The target is an SRPBCC family protein from Actinomycetes. Its site lies mostly on β-strands, where a hydrophobic patch is bordered by acidic side chains and arginines.

Target sequence: MQAEVRLSVDVAADPDTVWERAVDWTGQREWIPLTHVLNVDGEPLEVGTRVVARTGIGPLGFDDTMTVTSVVSPESGPRSVEVLHTGRVVRGVGEMRVEAHGGGARFWWWERVDVPGGPAAPAVWLVAGPAVRVLFGHALRRFARWVEANAESPAPRR

Starting minibinder, 86 residues: GTADFILRGFRVILIIQNGGKEVIVHIAMDDPERIEELERKLLELQAREIGVAYVLHENDITVYVYPDSPDPVKTGEKVLEVVRSV

Structure prediction before any mutation:
């Protein structure tokens, strides 16, 4: 069974600034709870680039291995990056999208990933799904706050 | 390694990594009928192969051959054969 989570947050910052922060893989530690990027093997927006993140507390963590599979980054208009989760725990597709919205930007985070449990997976998702959506929503609010705080003193380009 | 090429009008990005144990095929086409036919054939492939999954997003299909596959590179070749048949 695959489950889908799609959430967005409005960010009071220029779409270019929001995009730069979204694809700053190592910056994920600032907005994704309990997560640190361990390695980026390639340029951030190059197809084939591998990103390894670890989520968790000490031995109670797991590695999230990702490969960049698609990048859409025109000079103007919506921008997106798609990754494939290739790890043992997280498997599926993730996407981040940034578009102009309401004088600032809207940041979208979309995931379609396998739910463990075989025949029991629908029941697992019934219980876990709401919690996952709350955690994603929290991460997105942290993203918006992090970007907005740095928009007054823009971070160096990466 | 990575390859980016045109196959029967599809733009195909092929990524082989982890020593040949992981194969990713990203396939794009702006013709919905051809994408729909490709998805039907990929569903058949997924049913008969171990460790194959795909995700459709807009007009793009991403096929992943997991390391659980007995021969990920050969399975990736079968994906390309499916693309060629559409």
């Amino acid at each position: 069974m695959q489950a889908e989570v799609r959430l967005s947050v409005d960010v009071a910052a220029d779409p270019d600034t929001v995009w730069e922060r979204a694809v700053d893989w190592t910056g994920q530690r600032e907005w994704i709870p309990l997560t640190h990027v361990l390695n980026v093997d390639g340029e951030p927006l190059e197809v084939g680039t591998r990103v390894v993140a670890r989520t968790g507390i000490g031995p109670l963590g797991f590695d999230d291995t990702m490969t960049v599979t698609s990048v859409v980054s025109p000079e103007s208009g919506p921008r997106s990056v798609e990754v494939l989760h290739t790890g043992r725990v997280v498997r599926g597709v993730g996407e981040m999208r940034v578009e102009a919205h309401g004088g600032g930007a809207r940041f979208w985070w979309w995931e379609r990933v396998d739910v463990p449990g075989g025949p029991a997976a629908p029941a697992v998702w019934l219980v876990a799904g709401p919690a996952v959506r709350v955690l994603f929503g929290h991460a997105l609010r942290r993203f918006a706050r992090w970007v907005e705080a740095n928009a007054e003193s823009p971070a160096p380009r990466r | 390694g990575t390859a980016d090429f045109i196959l029967r009008g599809f733009r195909v990005i092929l990524i082989i990594q982890n020593g040949g144990k992981e194969v990713i095929v990203h396939i794009a086409m702006d013709d919905p009928e051809r994408i729909e036919e490709l998805e039907r054939k990929l569903l058949e492939l997924q049913a008969r192969e171990i460790g194959v999954a795909y995700v459709l997003h807009e007009n793009d299909i991403t096929v992943y051959v997991y390391p659980d596959s007995p021969d990920p590179v050969k399975t990736g070749e079968k994906v390309l054969e499916v693309v060629r048949s559409v």

All structures and effects on binding here are computed, not measured. Each step mutates the parent, meaning the best binder so far, and is compared with it.

Step 1 is V55T. What it does, in the prediction, is leave binding as it was. On binder strand 4, valine rests against target Val93 and Arg112, while threonine keeps only Val93. Its similar branched shape is probably enough, and the parent stays.

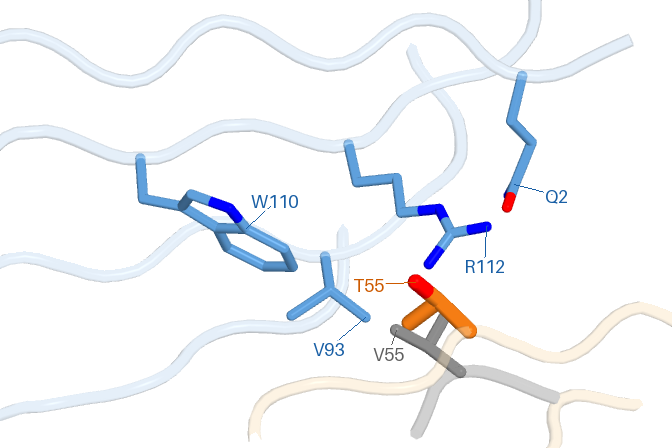
V55T beside target Val93 and Arg112, with the old side chain gray, the new one orange and target residues blue. Only one of the repeated predictions is pictured each time, with dashes for its possible hydrogen bonds; the text goes by what most predictions agree on, which may be fewer bonds.

Step 2 is I13T+D60R. Versus the parent, it is predicted to bind far better, and both mutations carry forward. On binder strand 5, Asp60 has no stable partner, whereas Arg60 forms salt bridges with target Glu82 and Glu95, despite the like charge of nearby Arg97. On strand 2, binder Thr13 largely gives up the isoleucine's contact with target Val47. Binder Ile15 gains packing against target Gly48 and Thr69, and binder His26 gains a hydrogen bond to target Glu82. Facing an acidic patch with a positive charge is a plausible explanation, but neither mutation is tested alone.

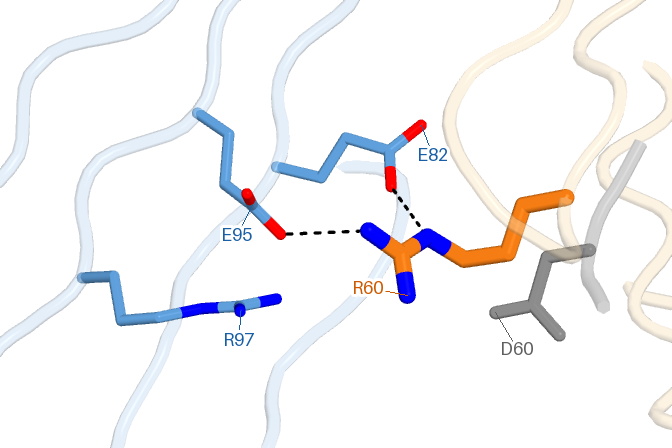
D60R with target Glu82, Glu95 and Arg97.

In step 3, A53H renders the binder more potent in modelled binding and joins the parent. The strand 4 alanine makes no lasting contact, but histidine reaches target Asp114 with a hydrogen bond, which may account for the gain. Binder Val55 also picks up target Gly92, and binder Tyr66 hydrogen-bonds to target Arg91, while the backbone of binder Leu56 loses its bond to target Arg112.

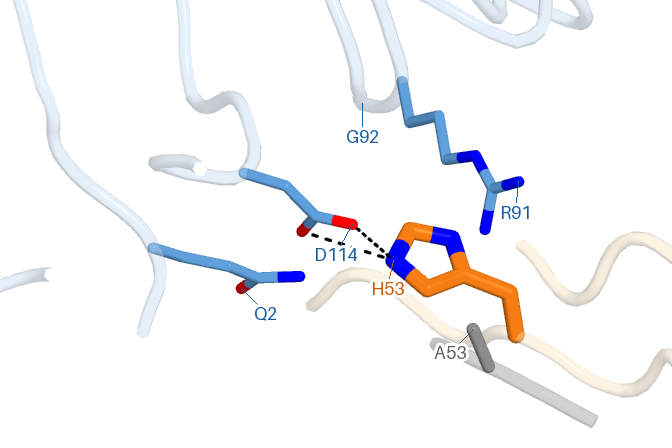
A53H near target Gln2, Arg91, Gly92 and Asp114.

Step 4 is Y64Q. What it does is reduce predicted binding, so it is dropped. Both side chains lie against target Leu84 and Thr86 from binder strand 5, but flexible, polar glutamine probably covers them less well than an aromatic ring. Binder Gln17 also loses its hydrogen bond to target Thr67, although the binder's Leu56 backbone bond returns.

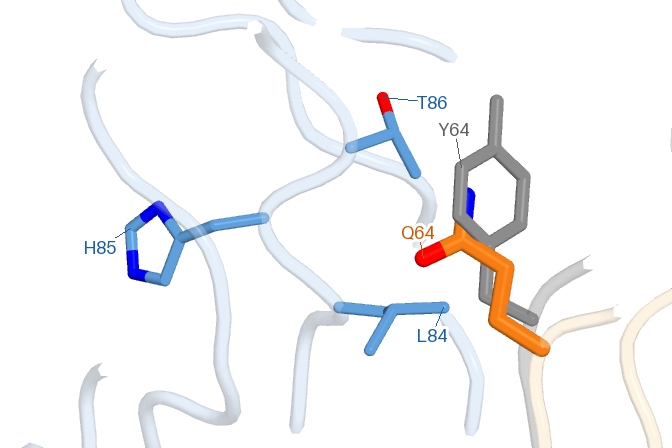
Y64Q beside target Leu84, His85 and Thr86.

Step 5 is Q17S. Versus the parent, it is computed to bind worse and is set aside. From binder strand 2, glutamine lies against target Arg50 and hydrogen-bonds to the target's Thr67 and Gly48 backbone. Serine only grazes Arg50. It is still polar, but apparently too short to make these bonds.

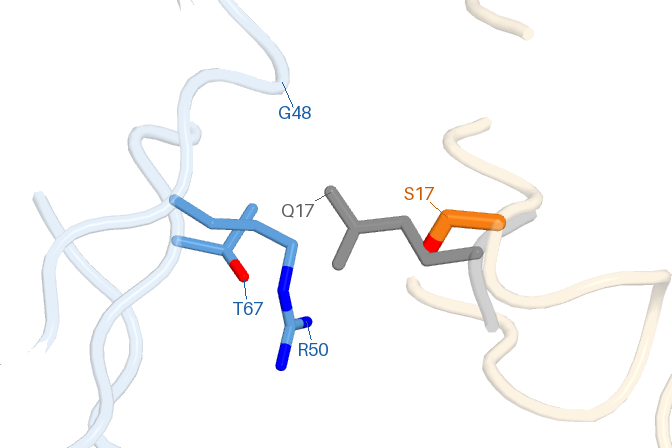
Q17S with target Gly48, Arg50 and Thr67.

In step 6, H26E+R60L renders the binder far less potent in predicted binding, and the parent stands. In the parent, His26 on strand 3 touches target Thr69 and hydrogen-bonds to target Glu82, while binder Arg60 pairs with target Glu82 and Glu95. The variant cannot be placed reliably, so its contacts are unknown. Adding an acid and removing a base likely suits this acidic patch poorly, though the two effects cannot be separated.

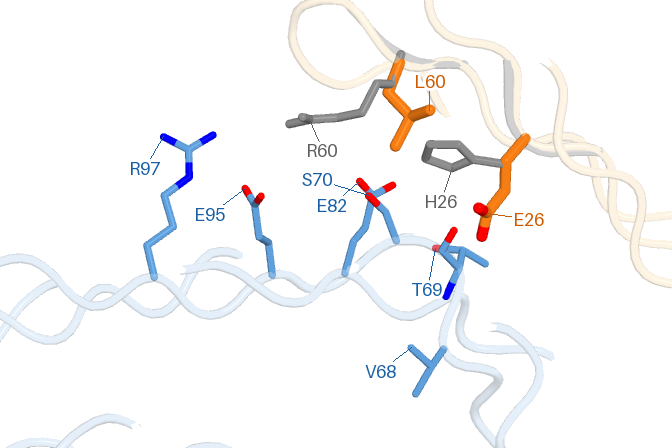
H26E+R60L laid onto the parent's pose, near target Thr69, Glu82, Glu95 and Arg97.

Step 7 is I24A+Y64I. Its effect is to cut computed binding sharply, and neither mutation is kept. Ile24 on binder strand 3 covers target Thr67 and Leu84, whereas alanine hardly reaches Leu84. Binder Ile64 retains target Leu84 but trades Thr86 for Gly92, and several other contacts shift. Thinner packing around target Leu84 is a reasonable reading, with either mutation possibly responsible.

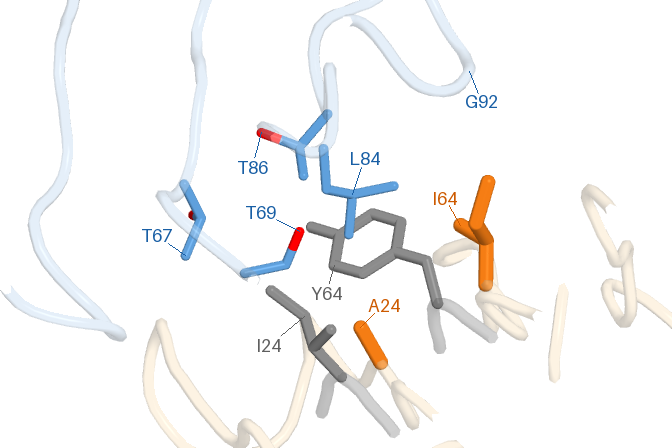
I24A+Y64I with target Thr67, Leu84, Thr86 and Gly92.

Step 8 is V55G. Versus the parent, it is predicted to bind far worse, so valine stays. Valine contacts target Gly92, Val93 and Arg112, while glycine just brushes Val93, and hydrogen bonds gained elsewhere do not compensate. Since threonine is tolerated, this position seems to need a side chain that fills space. Glycine may also loosen the strand.

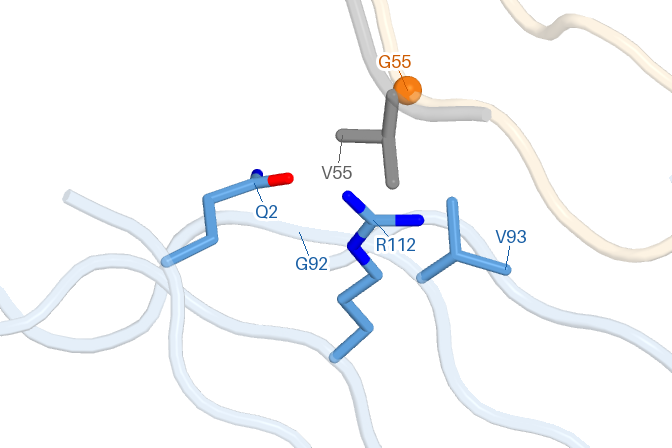
V55G near target Gly92, Val93 and Arg112.

In step 9, Y66D renders the design a stronger predicted binder and carries forward. In this binder loop, tyrosine leans on target Arg91 and hydrogen-bonds to it, whereas aspartate forms a salt bridge with it. A few contacts elsewhere lapse, including the bond from binder Gln17 to target Gly48. The benefit could come from the charge or simply from a smaller polar residue fitting better.

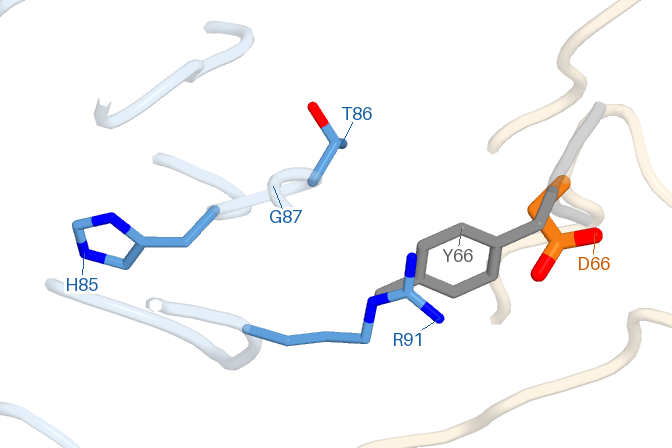
Y66D beside target Thr86, Gly87 and Arg91.

Step 10 is V55W. What it does is boost modelled binding, and it enters the parent. Valine here touches target Val93 and Arg112. Tryptophan spreads across target Gln2, Leu84, Arg91, Gly92, Val93 and Asp114, and hydrogen-bonds to that aspartate. The backbone of binder Tyr54 also gains a bond to target Gln2. A broad ring with a hydrogen-bond donor appears to suit this hydrophobic patch and its polar rim.

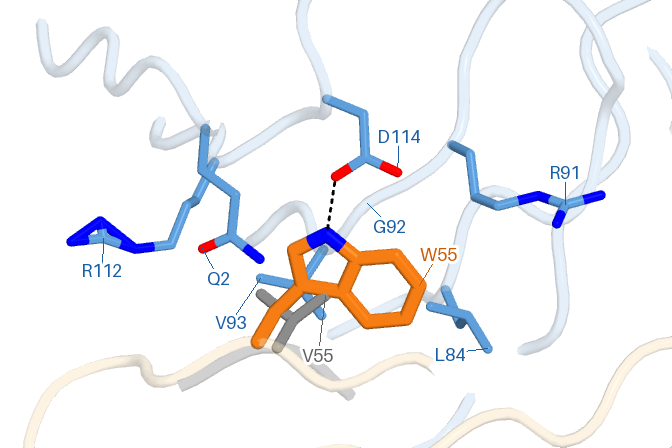
V55W among target Gln2, Leu84, Arg91, Val93 and Asp114.

Step 11 is R60K. Versus the parent, it is expected to bind about equally well, and arginine stays. Lysine preserves the salt bridges to target Glu82 and Glu95, although binder Thr62 loses its hydrogen bond to target Glu82. A long, positive side chain of either kind seems to serve.

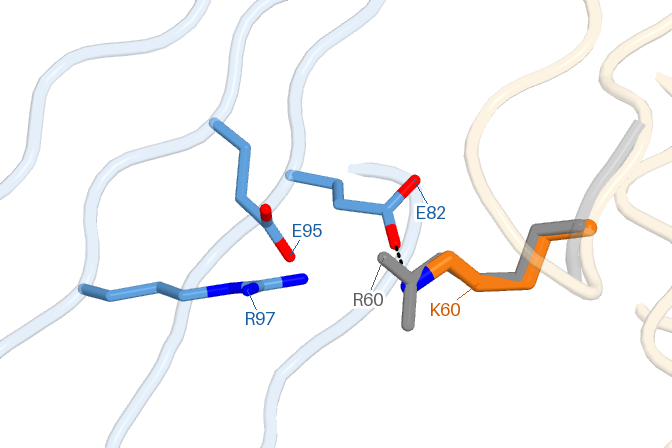
R60K with target Glu82, Glu95 and Arg97.

In step 12, D66S renders the binder neither more nor less potent in the prediction, and aspartate remains. Serine gives up the salt bridge and scarcely meets target Arg91. This suggests that the gain in step 9 owes more to replacing tyrosine with something small and polar than to the charge pair.

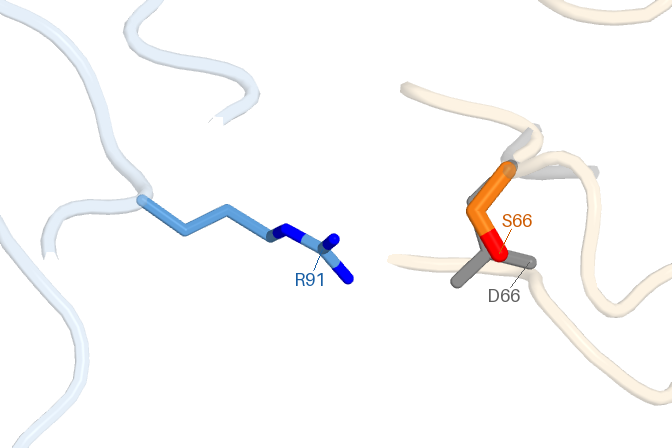
D66S beside target Arg91.

Step 13 is E58D. What it does, basically, is leave computed binding unchanged, so it is not adopted. The shorter acid in this binder loop loses the salt bridge to target Arg97 and stays near the like charge of target Glu95. That bridge apparently contributes little overall.

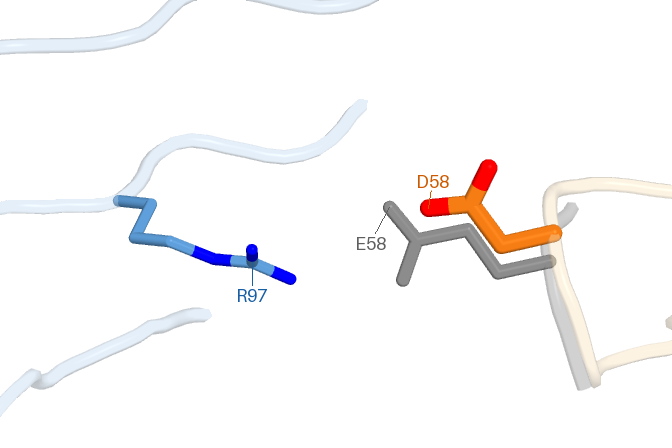
E58D near target Arg97.

Step 14 is H57M. Versus the parent, it is modelled to bind about as well, and histidine stays. Both strand 4 residues sit against target Glu95 and Trp110. Methionine loses the hydrogen bond to that glutamate but adds contact with target Val93, perhaps an even trade.

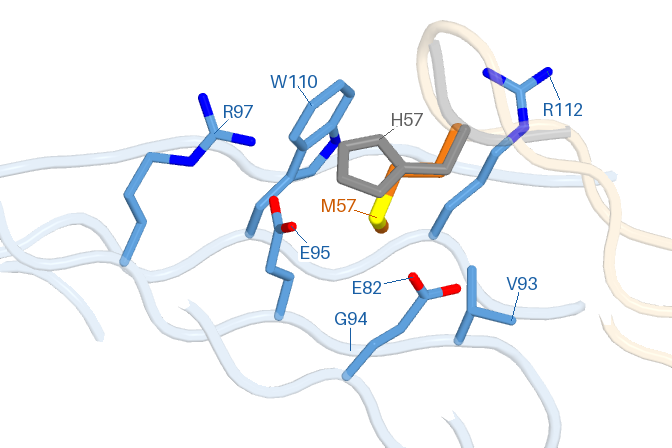
H57M with target Val93, Glu95 and Trp110.

In step 15, D4F+W55Y renders predicted binding neither stronger nor weaker, and the parent holds. Position 4 on binder strand 1 has no consistent target contact before or after. Binder Tyr55 covers the same residues as tryptophan and hydrogen-bonds to target Arg91 and Asp114. Either polar aromatic seems to fit, although tyrosine is not tested alone.

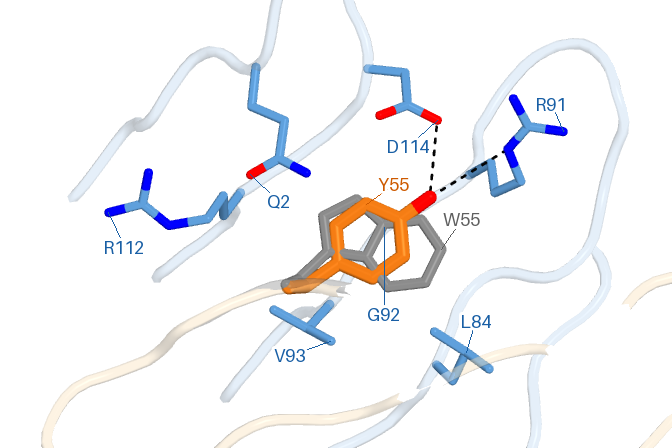
W55Y among target Leu84, Arg91, Val93 and Asp114.

Step 16 is E22Q+L56M. What the pair does is leave predicted binding about where it was, and neither is kept. On binder strand 3, Gln22 loses the glutamate's salt bridge to target Arg50, only skimming that residue and target Thr86. On strand 4, binder Met56 keeps the backbone hydrogen bond to target Arg112, which needs no particular side chain. Binder Gln17 regains its bond to target Gly48, possibly offsetting the lost bridge.

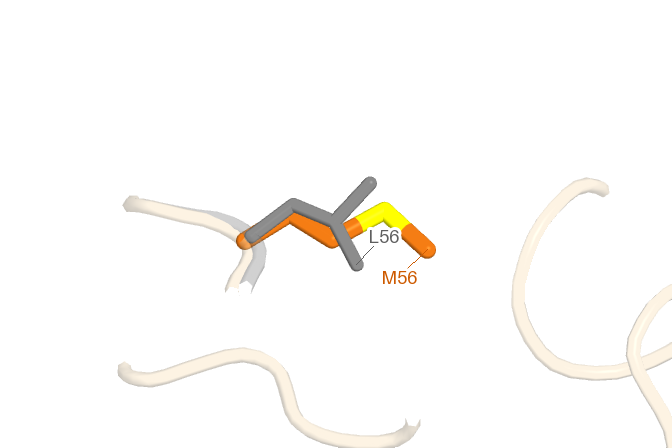
L56M, with no target residue close enough to be drawn.

The best design in the series carries I13T+A53H+V55W+D60R+Y66D. It is predicted to bind far better than the start, and its interface is modelled with confidence.

Final sequence: GTADFILRGFRVTLIIQNGGKEVIVHIAMDDPERIEELERKLLELQAREIGVHYWLHENRITVYVDPDSPDPVKTGEKVLEVVRSV

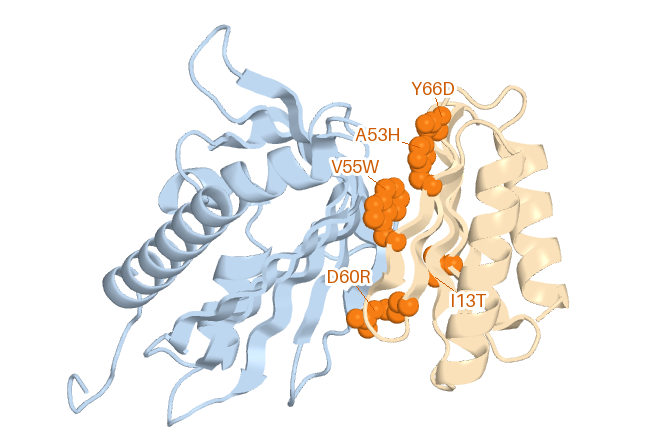
The whole final complex, with the target pale blue, the binder pale orange and side chains that differ from the start as orange spheres.

Against this target, the predictions favor a binder sheet that covers the hydrophobic patch and matches the polar groups around it. Binder position 55 does best with a large aromatic that can donate a hydrogen bond, tryptophan or probably tyrosine, lying over target Leu84 and Val93 and reaching Asp114. Binder Ile24 and Tyr64 complete the packing around target Leu84. Opposite target Glu82 and Glu95, the favored binders carry arginine or lysine at 60 alongside His26. Polar side chains with enough reach are preferred at binder positions 17 and 53, glutamine and histidine respectively, and a small polar residue at 66.

Binder positions 22, 56, 57 and 58 tolerate the substitutions tried, so not every modelled salt bridge needs preserving. The predictions argue against glycine at 55, serine at 17, glutamine at 64, shrinking 24 and 64 together, and combining an acid at 26 with loss of the positive charge at 60.